An arginine on one strand of the target, a Mov34/MPN/PAD-1 family protein from Micrococcales, sits among the charged side chains of a nanobody, forming salt bridges with aspartates while a lysine lies close by. None of the nanobodies described here has been made or assayed, so structures and binding effects alike are predictions.

Target sequence: MRVATINADAWTELTQAASRALPRETGGLLLGYYIETEPHIVQCVEVPDPTATSVRYRRDATIAAATLRQTRALGPENTTGYIGEWHSHPGPNGPSETDSLALRQLAKAGAHDVLLVVVARTATDWISHAREANPDGNLQRLVLEVASSRKDNPHEFTN

Starting nanobody: QLQLVESGGGLVQPGGSLRLSCEASGFTSDLYSNGWYRQAPGKQRELVAYIYYNGSTDYADSVKGRFTISRDNAKNTVYLQMNSLRPEDTAIYYCAKRYVDDRLTVITYWGKGTPVTVSS

In silico complex, binder last:
């Protein structure tokens, strides 16, 4: 099991999009980069599915491709790229077998590692379930660490 | 000074239990997530149990249902309860405190490790 990170603003936007879609699922794209083997999610982009239900989200490939092109063209830095996808679950369950199969197929088709973040609703909060697939069909669990939004880091680090 | 000290490792028979402790000192904030990692001879260090800043937990599939991570903030101590131990759980166990700042810079503090041997 490995660790991935998500920017605090990206996490907030992701969970707010998921909250607005309730009781339906929503989802979209993850943009970021790798440092060695650790994924860093910098931005999430919603690609709404007007046919989504409480148990199904389908990312339209044409809309997603257009959204990705536009997001990259408007980005302030060219250091981020597509690293994966996200969608929401109105209940606490993580990725289904269908989600896992789709993720492995994305990694195979793209010939690169692909990240999946499922944000799941508990009674009180959103929790994350993160996976990574490689082109060989290996699926790995990830811990998703949300970056701190606090700015009192001098207290914890000398100098 | 910032310090993590593990204890509770040792020799145990298969099916046995151990409780590891990680006492933290010098930390003025509880903004950290905590993890237990292990490293067997000739293998890479792997994360086996994680407790997020908000108290949520996550486990590697190989230990889920057998290991439990917990935290006592009043004692600045993180625990790993290891039940139904197997020979493949033999490793040096490390605790870690992890902080990710708003620029995605990762800061990790490590303990020195505590050895666990499960003899067959």
């Amino acid at each position: 099991m490995r660790v991935a990170t998500i920017n605090a603003d990206a996490w907030t936007e992701l969970t707010q999009a998921a909250s607005r879609a309730l009781p339906r699922e929503t989802g979209g794209l993850l943009l970021g980069y790798y440092i060695e083997t650790e994924p860093h999610i910098v931005q999430c982009v919603e690609v709404p599915d007007p046919t989504a239900t409480s148990v199904r989200y389908r990312r339209d490939a044409t809309i997603a491709a257009a959204t990705l092109r536009q997001t990259r063209a408007l980005g302030p830095e060219n250091t981020t790229g597509y690293i994966g996808e996200w969608h929401s679950h109105p209940g606490p369950n993580g990725p289904s077998e269908t989600d896992s199969l789709a993720l492995r197929q994305l990694a195979k088709a793209g010939a690169h590692d692909v990240l999946l973040v499922v944000v799941a609703r508990t009674a009180t909060d959103w929790i994350s379930h993160a996976r990574e697939a490689n082109p060989d069909g290996n699926l790995q669990r990830l811990v998703l660490e949300v970056a701190s939004s606090r700015k009192d880091n001098p207290h914890e680090f000398t100098n | 000074q910032l310090q993590l000290v593990e204890s509770g490792g040792g020799l145990v028979q298969p099916g046995g239990s151990l409780r590891l402790s990680c006492e933290a000192s010098g930390f003025t904030s509880d903004l950290y997530s905590n993890g237990w990692y292990r490293q067997a001879p000739g293998k890479q260090r792997e994360l086996v149990a994680y407790i997020y800043y908000n108290g949520s937990t996550d486990y590697a599939d190989s230990v889920k249902g057998r290991f439990t991570i917990s935290r006592d903030n009043a004692k600045n101590t993180v625990y790993l309860q290891m039940n139904s131990l197997r020979p493949e759980d033999t490793a040096i166990y490390y605790c870690a405190k992890r902080y990710v700042d708003d620029r995605l810079t990762v800061i990790t503090y490590w303990g020195k490790g505590t050895p666990v041997t499960v003899s067959s």

With each chain numbered sequentially, that arginine is target R141, and its partners are binder D58 and D61. Binder CDR2 covers target V143 to E145, while CDR3 reaches from the target's N-terminal strand to the loop around S148. Each design is a mutation of the reference, the best design so far, beginning with the starting nanobody.

## L to S at position 104

Binder L104, in CDR3, rests against target N7 and H40. With serine here, the design scores below the reference. It has no reliable pose, but a small polar side chain probably cannot replace leucine's packing.

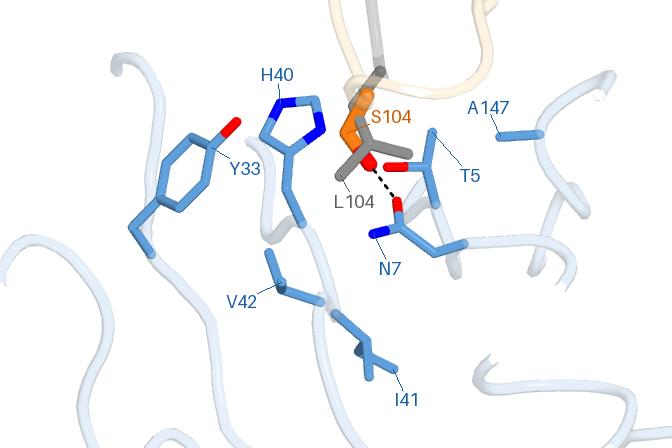
L to S at position 104, with the old side chain gray, the new one orange, and target residues including N7 and H40 blue. Each close-up shows one of several predicted models, with close polar atoms joined by dashes; the text follows the consensus of the predictions, so the two can differ.

## D to S at position 101

Binder D101, also in CDR3, only grazes target A147 and S148. Computed binding goes down with serine. The variant cannot be placed with confidence, and aspartate's faint contacts do not explain the loss.

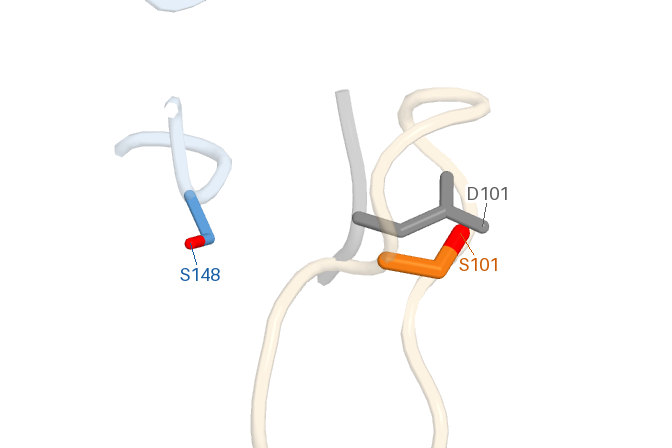
D to S at position 101, overlaid on the reference pose beside target S148.

## L to D at position 104

Aspartate puts a negative charge where binder L104 meets target N7 and H40. The mutation is predicted to be deleterious. No dependable pose emerges, but the serine and aspartate results together suggest that this position needs nonpolar bulk.

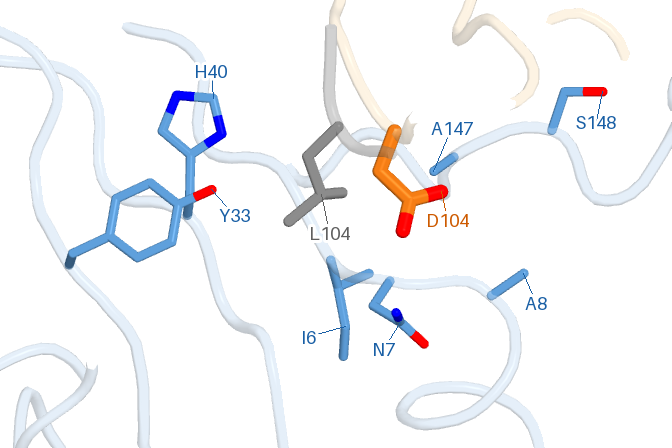
L to D at position 104, overlaid on the reference pose near target N7, Y33 and H40.

## Y to I at position 59

In CDR2, binder Y59 makes only glancing contact with target M1 and R141. The isoleucine design outperforms the reference in silico and takes its place. I59 makes a backbone hydrogen bond to target R141, and binder D58 gains packing against target M1. Since isoleucine's side chain cannot hydrogen bond, it may help by settling the local backbone.

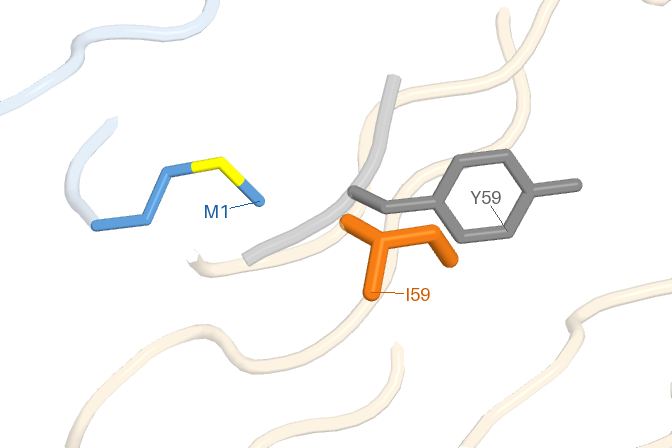
Y to I at position 59, with target M1.

## T to L at position 28

Binder T28, in CDR1, has no lasting contact with the target. Leucine here scores below the reference. Its pose is uncertain, and the contacts offer no explanation.

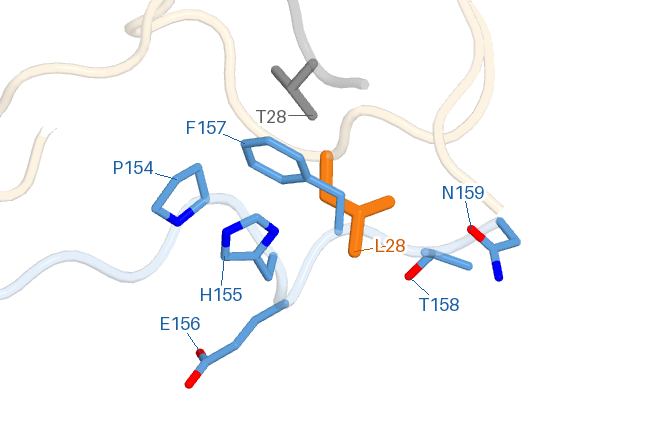
T to L at position 28, overlaid on the reference pose with target P154 to N159.

## Y to N at position 109

Binder Y109, at the end of CDR3, also lacks a consistent target partner. With asparagine, computed binding goes down sharply. No reliable complex is predicted. One possibility is that the large ring supports the conformation of CDR3 in a way a small polar amide cannot.

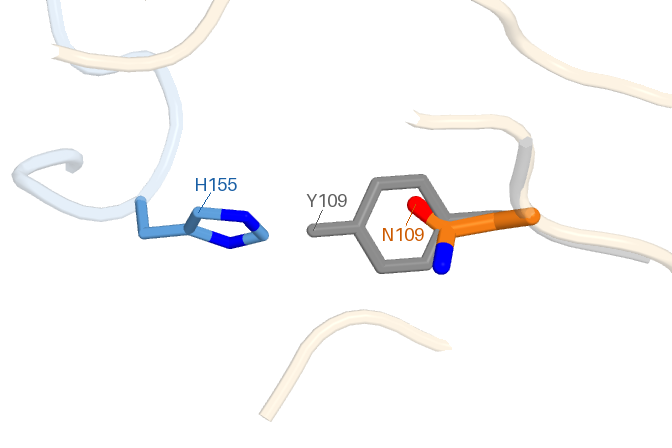
Y to N at position 109, overlaid on the reference pose near target H155.

## Y to L at position 52

Binder Y52, in CDR2, lies against target V143 and hydrogen bonds to the backbone of L144. The leucine design scores far above the reference and replaces it, keeping I59.

L52 gives up the hydrogen bond and packs against both V143 and E145. Binder Y50 gains packing against target E145, while binder L47 loses its backbone hydrogen bond with target M1 and its contact with V143. The smaller aliphatic side chain probably lets CDR2 fit the strand more closely, which can outweigh lost hydrogen bonds.

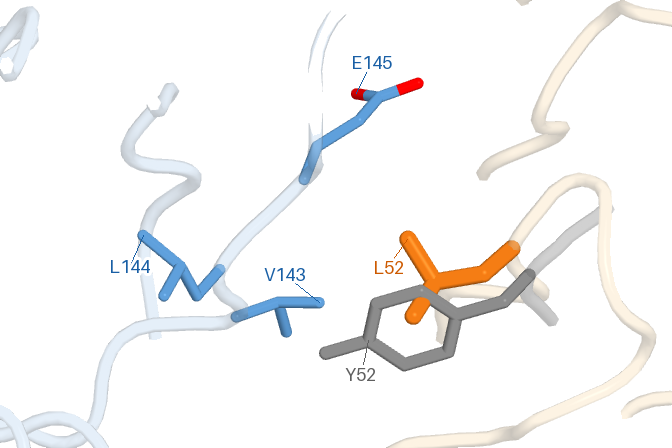
Y to L at position 52, with target V143, L144 and E145.

## V to M at position 100

Binder V100, in CDR3, nestles among target T5, E145 and A147, and shares a main-chain hydrogen bond with S148. Methionine is predicted to be strongly deleterious. The variant finds no convincing pose, perhaps because a long, flexible side chain overfills a space suited to compact valine.

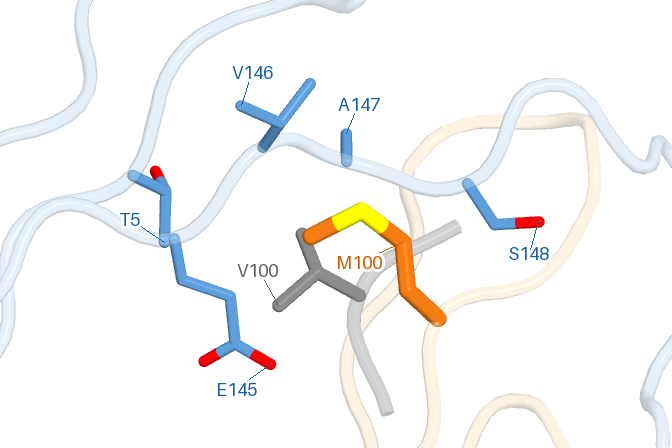
V to M at position 100, overlaid on the reference pose with target T5 and E145 to S148.

## D to L at position 58

Binder D58, in CDR2, forms a salt bridge with target R141 and touches M1 and V143. The leucine design underperforms in silico by a wide margin. Its contacts cannot be assigned reliably. Leucine could supply packing but cannot pair with arginine, so the missing charge is the likely cause.

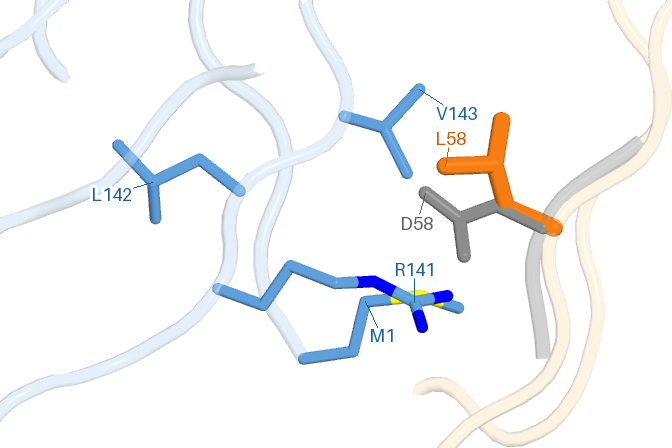
D to L at position 58, with target M1, R141 and V143.

## I to L at position 59

Binder I59 engages target R141 through a backbone hydrogen bond. Leucine is predicted to be neutral, and the reference keeps isoleucine. L59 makes the same bond, suggesting that either aliphatic shape supports this backbone arrangement.

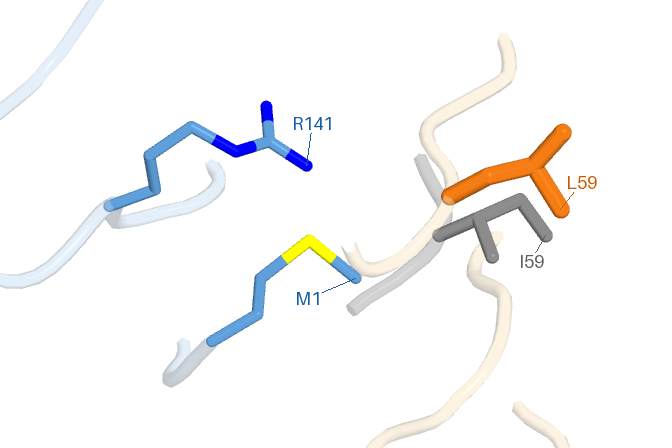
I to L at position 59, with target M1 and R141.

## R to S at position 103

Binder R103, in CDR3, just brushes target Y33. Serine scores about level with the reference and is not carried forward. S103 brushes Y33 too, and binder L104 adds contact with target I6. Arginine's length and charge appear to contribute little.

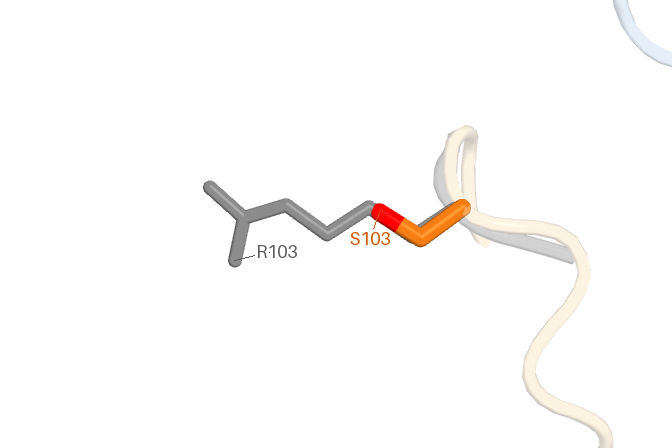
R to S at position 103, with no target residue near enough to draw.

## Y to H at position 32

In the current reference, binder Y32 of CDR1 leans on target P154 and H155. Computed binding is essentially unchanged with histidine, so tyrosine stays. H32 instead packs against target E156 and hydrogen bonds to it, apparently an even trade along the target's C-terminal loop.

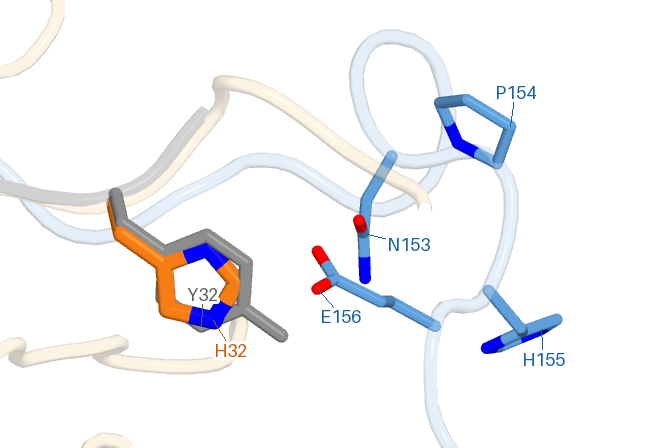
Y to H at position 32, with target N153 to E156.

## D to G at position 101

Glycine removes the side chain of binder D101, a residue that scarcely reaches target A147 and S148. The mutation is predicted to be neutral and is not retained. The faint contacts persist, and binder L104 picks up target I6. Aspartate thus seems dispensable here. The contacts do not explain why serine, in an earlier reference, fares worse.

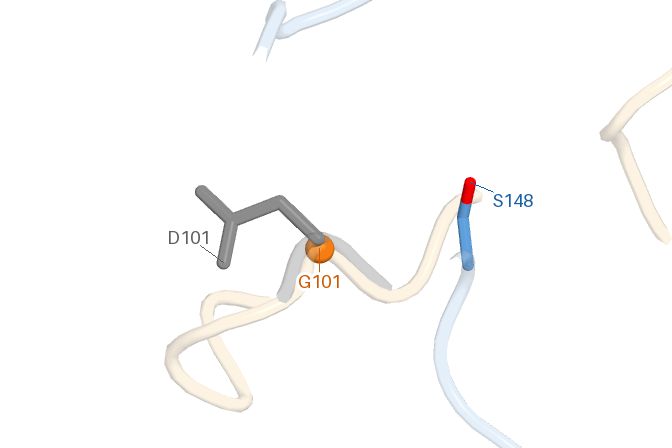
D to G at position 101, with target S148.

## V to I at position 100

Isoleucine adds one carbon to binder V100, in its niche among target T5, E145 and A147. This design scores below the reference. I100 keeps those contacts and the main-chain bond to S148. With the same partners present, crowding is a plausible reason for the drop.

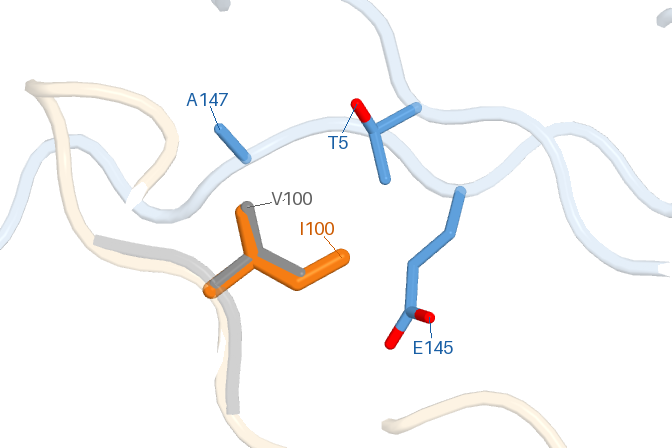
V to I at position 100, with target T5, E145 and A147.

## V to L at position 100

Leucine lengthens the same binder side chain and moves its branch point outward, beside target T5, E145 and A147. Computed binding goes down steeply, and no trustworthy pose remains. Methionine, isoleucine and leucine are all larger than valine, which suggests tight space. Isoleucine may lose least because it shares valine's beta branching, which favors an extended backbone.

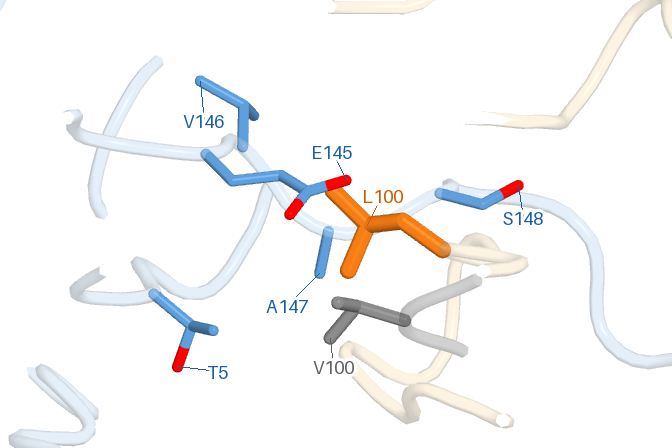
V to L at position 100, overlaid on the reference pose with target T5 and E145 to S148.

## Y to E at position 99

Binder Y99, in CDR3, hydrogen bonds to target S148 and lies against S148 and P154. The glutamate design scores far below the reference. Its placement is unresolved. Glutamate lacks the broad ring that suits a proline surface, and its charge may be unwelcome near target D152.

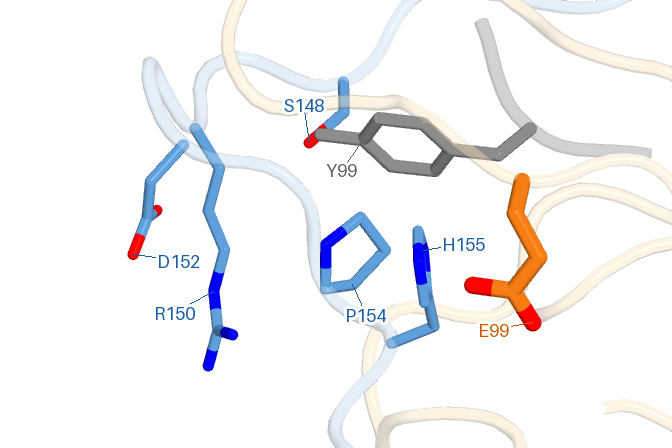
Y to E at position 99, overlaid on the reference pose near target S148, D152 and P154.

## D to Y at position 102

Binder D102, in CDR3, pairs its backbone with that of target S148 and contacts S149 and K151. Tyrosine is predicted to be beneficial, and this design becomes the reference. Y102 keeps the same partners, while binder L104 gains target I6. That extra contact also appears in neutral designs, so it is unlikely to be the whole reason. The ring may offer more surface to S149 and the aliphatic part of K151.

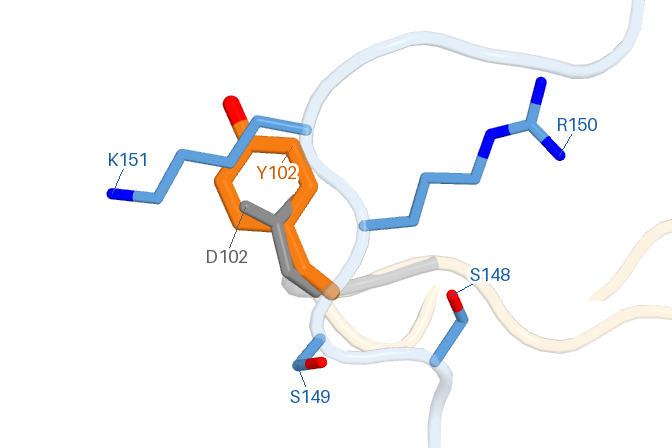
D to Y at position 102, with target S148 to K151.

## Y to I at position 109

In this reference, binder Y109 packs against target F157. Isoleucine performs about equally in silico, and tyrosine is kept. I109 has no persistent target contact, so touching F157 from here seems optional. Set beside asparagine, this suggests that hydrophobic bulk matters to the nanobody itself, although the two mutations have different references.

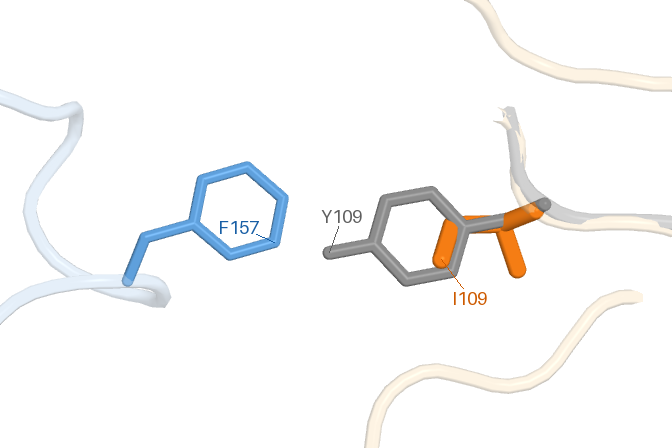
Y to I at position 109, with target F157.

## The resulting nanobody

The best design overall combines Y to L at position 52, Y to I at position 59 and D to Y at position 102. It scores far above the start, and its interface is predicted with confidence.

Final sequence: QLQLVESGGGLVQPGGSLRLSCEASGFTSDLYSNGWYRQAPGKQRELVAYILYNGSTDIADSVKGRFTISRDNAKNTVYLQMNSLRPEDTAIYYCAKRYVDYRLTVITYWGKGTPVTVSS

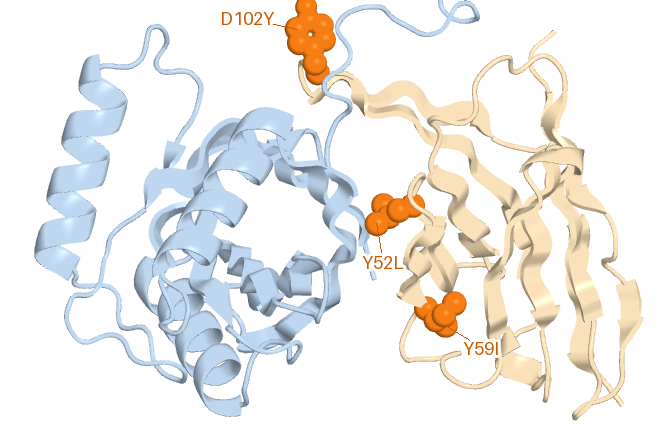
The whole final complex, with the target pale blue, the binder pale orange, and side chains that differ from the start as orange spheres.

## What this target wants

Along the target strand from R141 to E145, the predictions favor an acidic side chain at binder position 58 to meet R141, and aliphatic residues over tyrosine nearby: leucine at 52, and isoleucine or leucine at 59. Binder S33, Y50, D61 and R98 add modelled polar contacts to this strand, though no mutation probes them.

In CDR3, the predictions favor tyrosine at 99, compact valine at 100, tyrosine over aspartate at 102 and nonpolar leucine at 104, with the backbones of 100 and 102 bonded to target S148. Binder positions 32 and 103 appear more tolerant.

The changes to avoid, on these predictions, are enlarging V100, removing the charge at 58, placing an acid at 99, and putting small polar residues at 104 or 109. Leucine at 28 and serine at 101 are also disfavored, so even a position with little target contact cannot be assumed free to change.